Side-chain preferences of a minibinder against a bacterial Aha1-like protein

The target was a bacterial protein annotated as an Activator of Hsp90 ATPase homologue 1/2-like C-terminal domain-containing protein. Its sequence, which may cover only one domain, was: MKDTFRLENQTIYFGTERAISASPQTIWRYLTETDKLKQWFPELEIGELGVNGFWRFILPDFEETMPFTDYAEEKYLGVTWDTGIIYFDLKEQAPHQTLLVFSESLPENFTTPRHKDIAGWSIVLNRLKQVVETPDAAPEKIDFPQIENHYLEKLTNLEN

The binding site combined helices, strands and loops, and mixed aromatic side chains with charged ones. The starting design for this site was a helical minibinder of 63 residues: MSERYRALRRALQEALERAIGRERIRRFLGPIWVFVLYYEDEDVTPEEVARRLLEELGIEPAR

Here is the predicted structure of the unmutated complex.
Amino acid sequence: MKDTFRLENQTIYFGTERAISASPQTIWRYLTETDKLKQWFPELEIGELGVNGFWRFILPDFEETMPFTDYAEEKYLGVTWDTGIIYFDLKEQAPHQTLLVFSESLPENFTTPRHKDIAGWSIVLNRLKQVVETPDAAPEKIDFPQIENHYLEKLTNLEN
Amino acid sequence: MSERYRALRRALQEALERAIGRERIRRFLGPIWVFVLYYEDEDVTPEEVARRLLEELGIEPAR
């Protein structure tokens, strides 16, 4: 699994990939249908689909809207996230094989520590792959502290 | 979503609401999310996780 990092004008650009044994159509449902989205990211819901659509981040009696920045059905989705943007690009490799290319821009004014947010995305992208490929399997135990420290080191080296 | 996940999320949200008020929680949705992920599989009480969140953010707990 190859991660990419670029620093430009104090904004970090993070990229990562997941090979998923499913069609782009199947994966798209996990980005655009609330019951499937919640299987890998419990706080999220669909508000509206299409170019003017949005996700919602939900807590009890609280919600935040995250508008789409890009919407191409079954191909790519861009969503506002904190002060940056996340992007899902679904590159079909074969009828049931898709390369999911995830990217994120994290400006200097990002509110979550940027290495922690990146670690969170790495984990939930693994969950996305798992629920799509093997929905009945028990979740794997994840060493989040190790993953978080890994990304802290990467970002520290990038800024030097 | 597990009962532990819900308990963690509730404890973090409640601790922040007590310390800084519900209107200010919007700034900390990310921290809530990543702390739940961090501690979901750890043997730490939700109350202690909430204390650690406030400490990480430099927020004094409510008296």
């Amino acid at each position: 699994m190859k991660d990419t990092f670029r620093l430009e004008n104090q904004t970090i650009y993070f990229g990562t990939e997941r090979a998923i044994s499913a069609s782009p159509q199947t994966i798209w449902r996990y980005l655009t249908e609330t019951d499937k989205l919640k299987q890998w990211f419990p706080e999220l819901e669909i508000g509206e689909l299409g170019v003017n659509g949005f996700w919602r981040f939900i807590l009890p009696d609280f919600e935040e809207t995250m508008p789409f920045t890009d919407y191409a059905e079954e191909k790519y989705l861009g969503v506002t996230w904190d002060t940056g943007i996340i992007y899902f690009d679904l590159k079909e490799q074969a009828p049931h094989q898709t390369l999911l290319v995830f990217s994120e821009s994290l400006p200097e004014n990002f509110t979550t520590p940027r290495h922690k947010d990146i670690a969170g995305w790495s984990i939930v992208l693994n969950r996305l792959k798992q629920v799509v490929e093997t929905p009945d399997a028990a979740p794997e135990k994840i060493d989040f502290p190790q993953i978080e420290n890994h990304y802290l080191e990467k970002l520290t080296n990038l800024e030097n | 979503m597990s009962e532990r996940y819900r308990a963690l999320r509730r404890a973090l949200q409640e601790a922040l609401e007590r310390a800084i008020g519900r209107e200010r929680i919007r700034r900390f949705l990310g921290p809530i999310w990543v702390f739940v992920l961090y501690y979901e599989d750890e043997d730490v009480t939700p109350e202690e996780v909430a204390r650690r969140l406030l400490e990480e953010l430099g927020i004094e707990p409510a008296r």

In the starting complex, the binder's first helix lay against target P42, E43 and L59. Its second helix reached from the target strand residues F57, F62 and E64, past W81 and W121, to the helix bearing F144 and E148. All structures and outcomes described here were computed predictions, not experimental measurements. Each candidate was made from the best design so far and compared with it.

The first candidate carried Y5->A in the first helix, where the tyrosine rested against target P42 and E43 and hydrogen-bonded to E43. The model predicted a greatly weakened interface, and the mutation was dropped. The binder could no longer be placed reliably, suggesting that the ring and its hydrogen bond helped anchor this end of the helix.

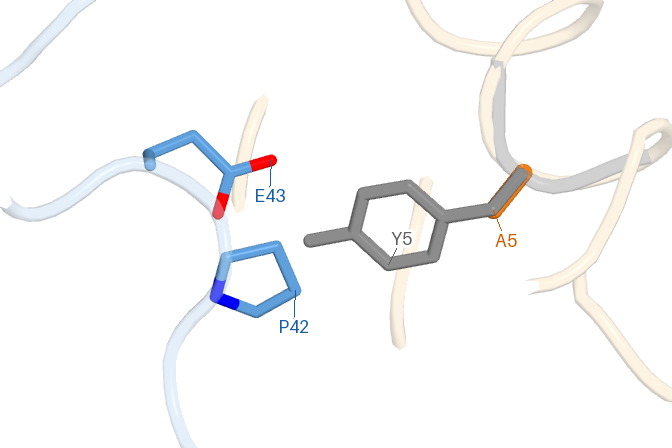
Y5->A laid onto the earlier pose beside target P42 and E43, with the old side chain in gray, the new one in orange and target residues in blue. Only one of the repeated predictions is pictured each time, with dashes for its possible hydrogen bonds; some don't hold up in repeat predictions, and the text doesn't count them.

Y38->R replaced a second-helix tyrosine that lay against target F144, P145 and E148. When it was modeled, the complex was stabilized, and this became the best design so far. Arginine kept the contacts with F144 and P145, although binder Q13 lost touch with target L59. A long, flexible, positive side chain may have suited a surface near the acidic E148, but no salt bridge appeared.

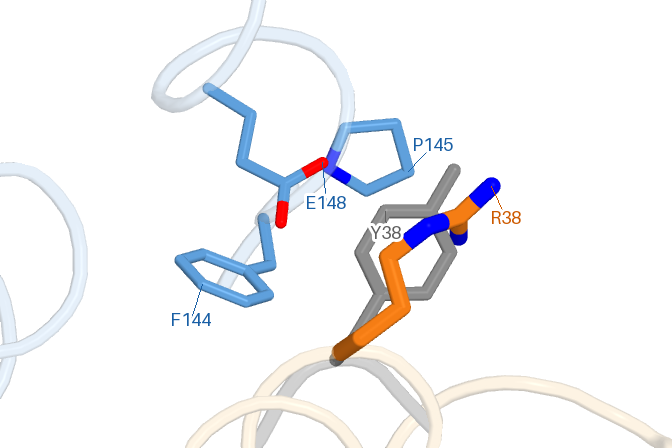
Y38->R with target F144, P145 and E148.

R22->K altered a second-helix arginine that only grazed target D61 and F62. The predicted verdict for binding was improvement, and the lysine was kept. It made only marginal contact with D61, but binder R9, Q13 and R26 gained packing against target E43, L59 and F62, respectively. The benefit may therefore have come from the way neighboring residues settled.

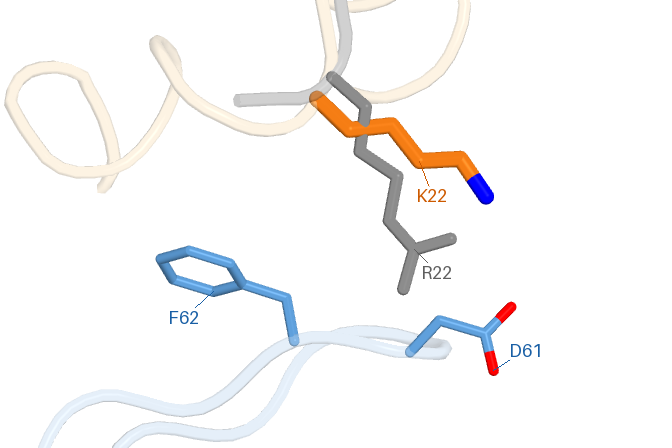
R22->K with target D61 and F62.

R38->W exchanged the arginine on target F144 and P145 for a bulky aromatic residue. The model suggested that this severely hindered recognition, so arginine stayed. No dependable binding arrangement emerged. Since tyrosine had been accommodated here, the larger rigid indole was a likelier problem than aromatic character itself.

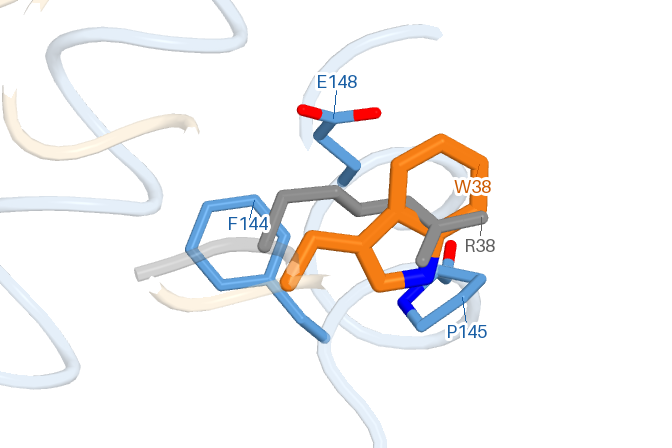
R38->W laid onto the earlier pose, with target F144, P145 and E148.

R38->E reversed the charge of the same arginine beside target F144 and P145. The predicted interface weakened, and the candidate was set aside. Glutamate still touched both residues, but the binder shifted: its F28 and P31 gained contacts, while its Y5, L29 and W33 lost packing against target E43, L59 and F41, respectively. Repulsion from target E148 could have driven the movement.

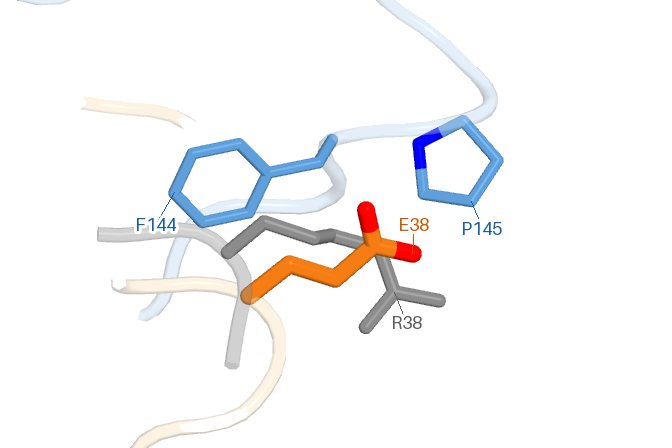
R38->E with target F144 and P145, the old binder laid onto the new pose.

P31->D replaced a second-helix proline that brushed target T112. The modeled complex was stabilized, and aspartate was carried forward alongside K22 and R38. It made only glancing contact with the target loop at T111, T112 and P113, too little to explain the gain. Removing proline may have eased the helical backbone, or a polar side chain may have better suited the nearby threonines.

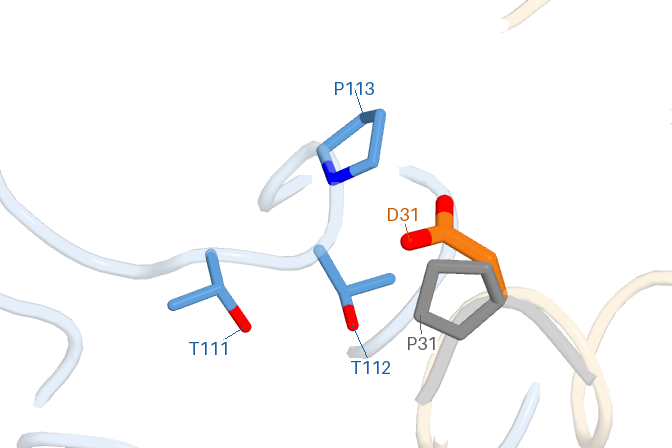
P31->D with target T111, T112 and P113.

In the third helix, E56->W replaced a glutamate that formed a salt bridge with target K116. The computed verdict was essentially no change, and glutamate was retained. Tryptophan lay against target P113 and K116, so new packing may have roughly compensated for the lost charge pair.

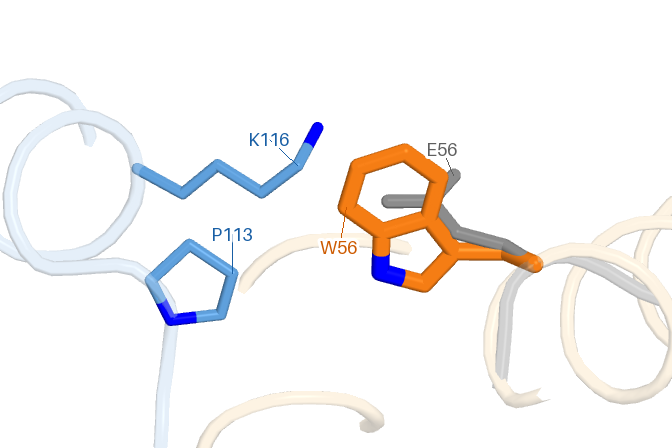
E56->W with target P113 and K116.

L29->Y changed a second-helix leucine nestled among target F57, L59, F62 and E64. The model indicated much poorer recognition, and leucine stayed. Tyrosine reached target M66 but lost L59, while binder Q13 moved from target L59 to P60 and binder I25 left target F62. The longer, polar-tipped ring probably fitted this largely hydrophobic patch poorly and displaced its neighbors.

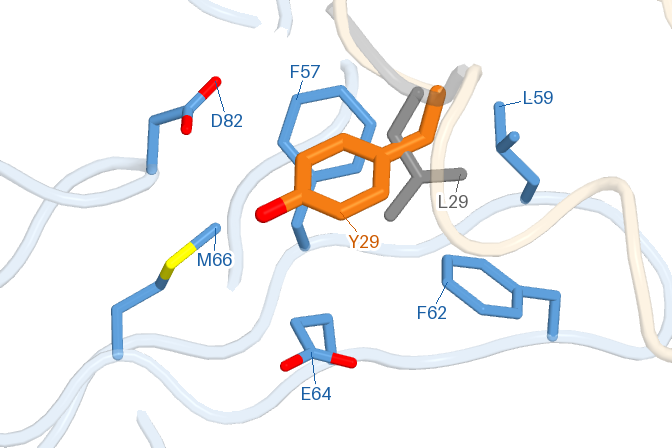
L29->Y with target F57, L59, F62, E64 and M66.

R38->V put a short, branched residue in place of the arginine against target F144 and P145. The interface was predicted to weaken sharply, and the mutation was not kept. Valine touched only F144, and binder V34 traded target T112 for F144. Lost reach, lost charge and valine's modest helix propensity could all have contributed.

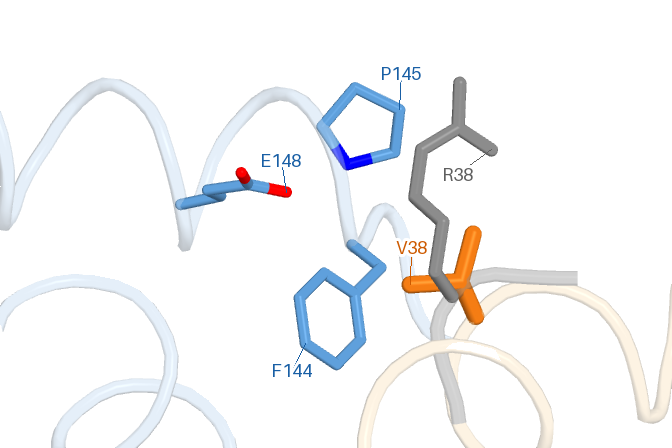
R38->V with target F144, P145 and E148.

I25->S altered a second-helix isoleucine that leaned on target F62. In the model the complex was strongly destabilized, so isoleucine remained. Serine made no persistent target contact, binder R26 lost its packing against target E64, and binder E17 came close to the like-charged target D61. The isoleucine's hydrophobic bulk may have helped position the helices over this region.

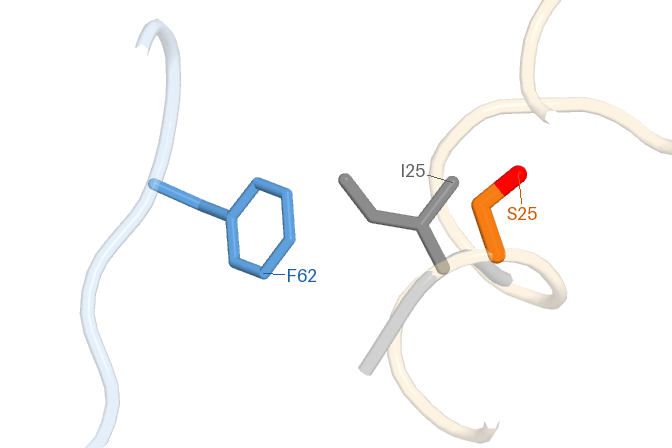
I25->S with target F62.

Q13->W/R27->L combined two mutations. In the first helix, Q13 touched target L59 and hydrogen-bonded to the backbone of P60; in the second, the backbone of R27 bonded to target T111. Predicted binding was about the same, and neither was adopted. Both hydrogen bonds survived, and W13 spread over target L59, P60 and D61. Binder I32 gained packing while I25, R26 and L29 each lost some, so the effects may have cancelled.

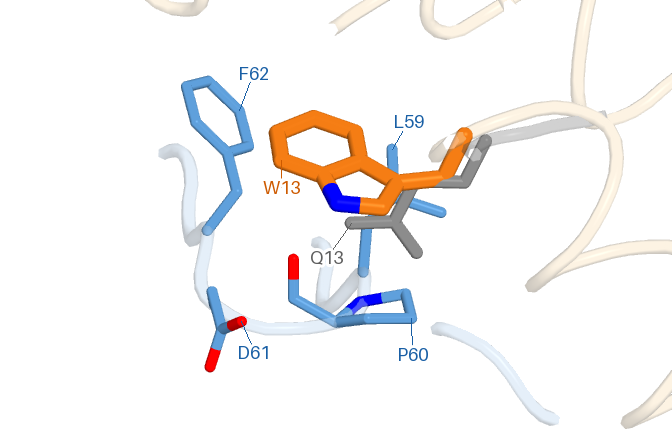
Q13->W with target L59, P60, D61 and F62.

R26->D/L37->I changed two second-helix residues. R26 lay against target F62 and formed a salt bridge with E64, while L37 sat on target G120 and F144. The model suggested that recognition was badly hindered, and the pair was discarded. It yielded no reliable complex. Aspartate might have repelled E64, and isoleucine's branching might have spoiled a close fit, but neither mutation was tested alone.

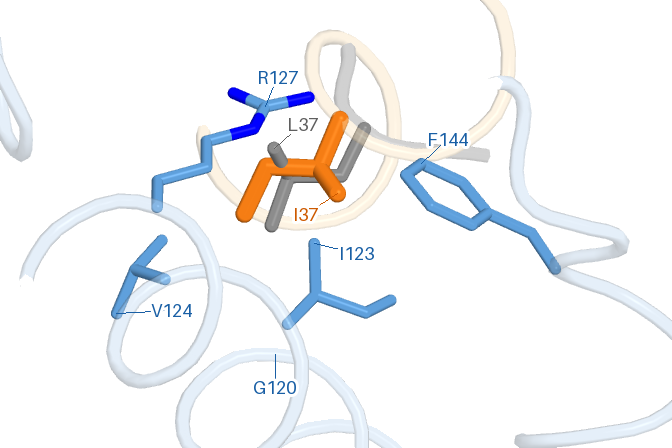
L37->I with target G120, I123, V124, R127 and F144.

Q13->W was then made alone, replacing the glutamine that contacted target L59 and the P60 backbone. The predicted interface was about as strong as before, and glutamine stayed. Tryptophan kept the hydrogen bond and covered target L59, P60 and F62. Binder I32 gained L59, but binder I25 and L29 lost F62 and L59, respectively, suggesting that the ring mostly took over surface already in use.

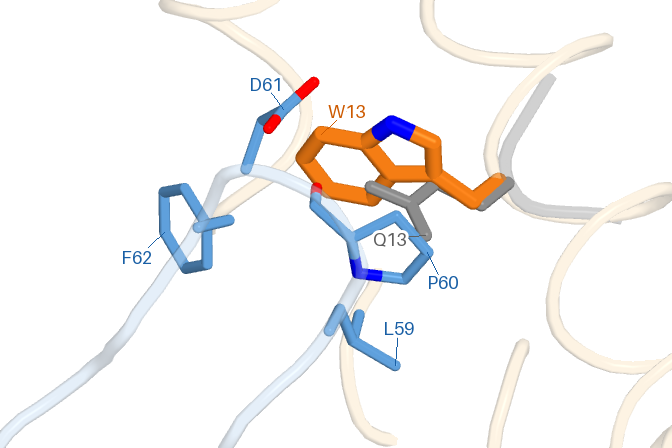
Q13->W with target L59, P60, D61 and F62.

V34->M lengthened a second-helix residue that sat against target T112 and K116. When it was modeled, the complex was greatly destabilized, and valine was retained. With no trustworthy placement of the binder, contacts could not show why. The space beside the target helix may have admitted only a compact side chain.

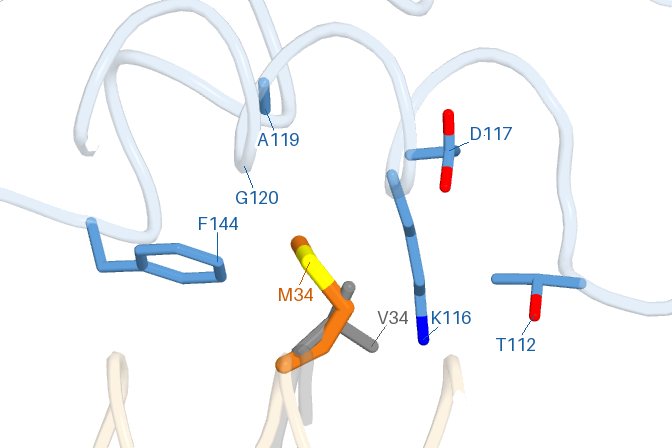
V34->M with target T112, K116, D117, G120 and F144.

M1->Q changed the binder's N-terminal residue, which touched target P42. The predicted verdict was no appreciable change, and methionine remained. Glutamine touched P42 as well, implying that this peripheral contact did not depend on methionine's particular chemistry.

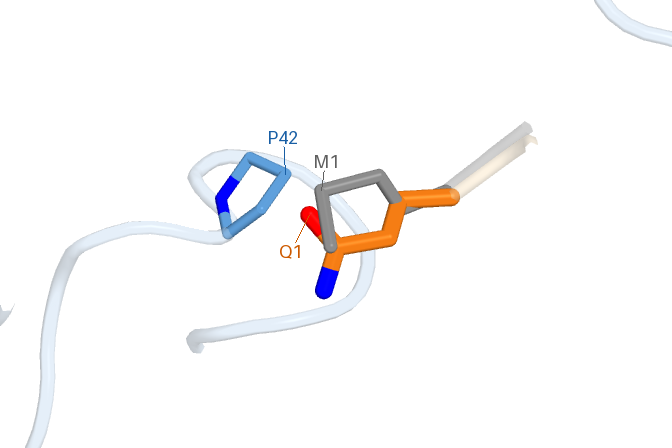
M1->Q with target P42.

R9->G removed a first-helix side chain that lay against target E43 and L59 and formed a salt bridge with E43. The model suggested that recognition was hardly affected, and the best design so far stood. Glycine made no lasting target contact. The salt bridge apparently contributed little overall, as is common for charge pairs exposed to water.

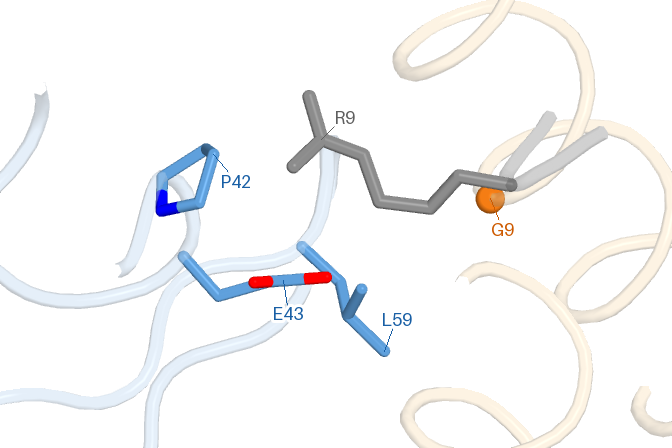
R9->G with target P42, E43 and L59.

R9->Q/K22->R replaced that same arginine at target E43 and L59, together with the lysine that by then formed a salt bridge with target D61. The model predicted a stronger interface, and both mutations were kept. Q9 hydrogen-bonded to E43 and lay against target L59 and P60, while R22 touched D61 and bonded to its backbone. Binder Q13 moved its hydrogen bond from the P60 backbone to that of D61, binder I32 gained L59, and binder I25 left target F62. This rearranged polar network may explain the gain, though neither mutation could be credited alone. Lysine had earlier outranked arginine at position 22, so any preference there may depend on context.

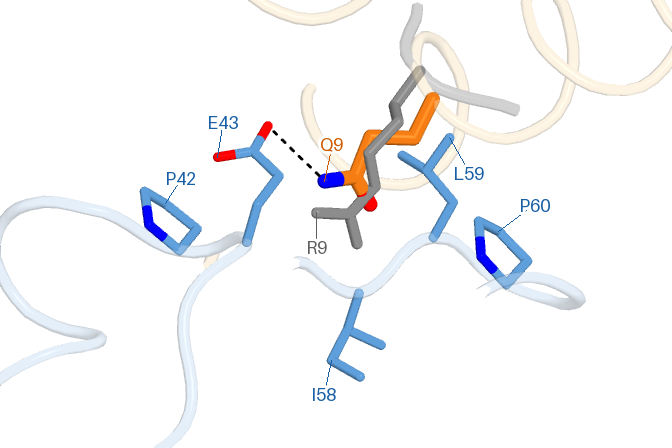
R9->Q with target P42, E43, I58, L59 and P60.

R38->V was tried again in this new background, where the arginine rested on target F144. The modeled complex was destabilized, though less severely than before, and arginine stayed. Valine kept the F144 contact, while binder R27 lost its packing against target T111. The local contacts explained little, but the result again fitted a preference for a long, positive side chain.

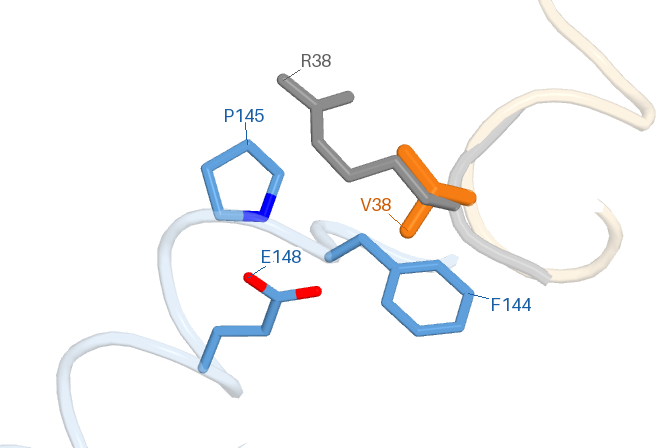
R38->V with target F144, P145 and E148.

The best design overall was the candidate produced by R9->Q/K22->R. It differed from the start by R9->Q/P31->D/Y38->R, since position 22 had returned to arginine. It ranked far above the starting design, and its interface was predicted with confidence. Its sequence was: MSERYRALQRALQEALERAIGRERIRRFLGDIWVFVLRYEDEDVTPEEVARRLLEELGIEPAR

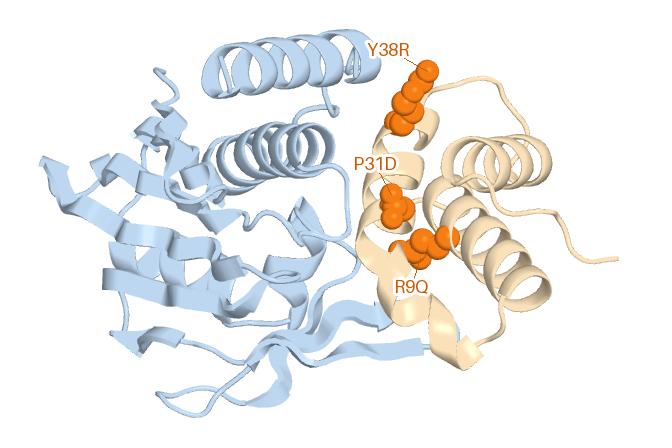
The whole final complex, with the target in pale blue, the binder in pale orange and the side chains that differ from the start as orange spheres.

Taken together, the predictions favored a binder whose second helix carried the interface with closely fitting hydrophobic side chains. These were leucine at 29 against target F57 and F62, compact valine at 34 against target T112 and K116, and isoleucine at 25, whose role may have been partly structural because its F62 contact proved dispensable. Binder W33 lay among target F41, F57, W81 and W121 and appeared central, although it was never varied. Binder L37 and the salt bridge from R26 to target E64 were supported only as a pair, and the bridge from binder E40 to target R127 went untested.

Around this core, the predictions favored tyrosine at 5 against target P42 and E43, aspartate over proline at 31, and arginine at 38 beside target F144. They also favored glutamine at 9 together with arginine at 22, hydrogen-bonding to target E43 and the D61 backbone. Positions 1, 13, 27 and 56 tolerated the substitutions tried without benefit. The changes to avoid, according to the model, were shrinking Y5 or I25, enlarging L29 or V34, combining R26->D with L37->I, and placing a very bulky, short branched or acidic residue at 38.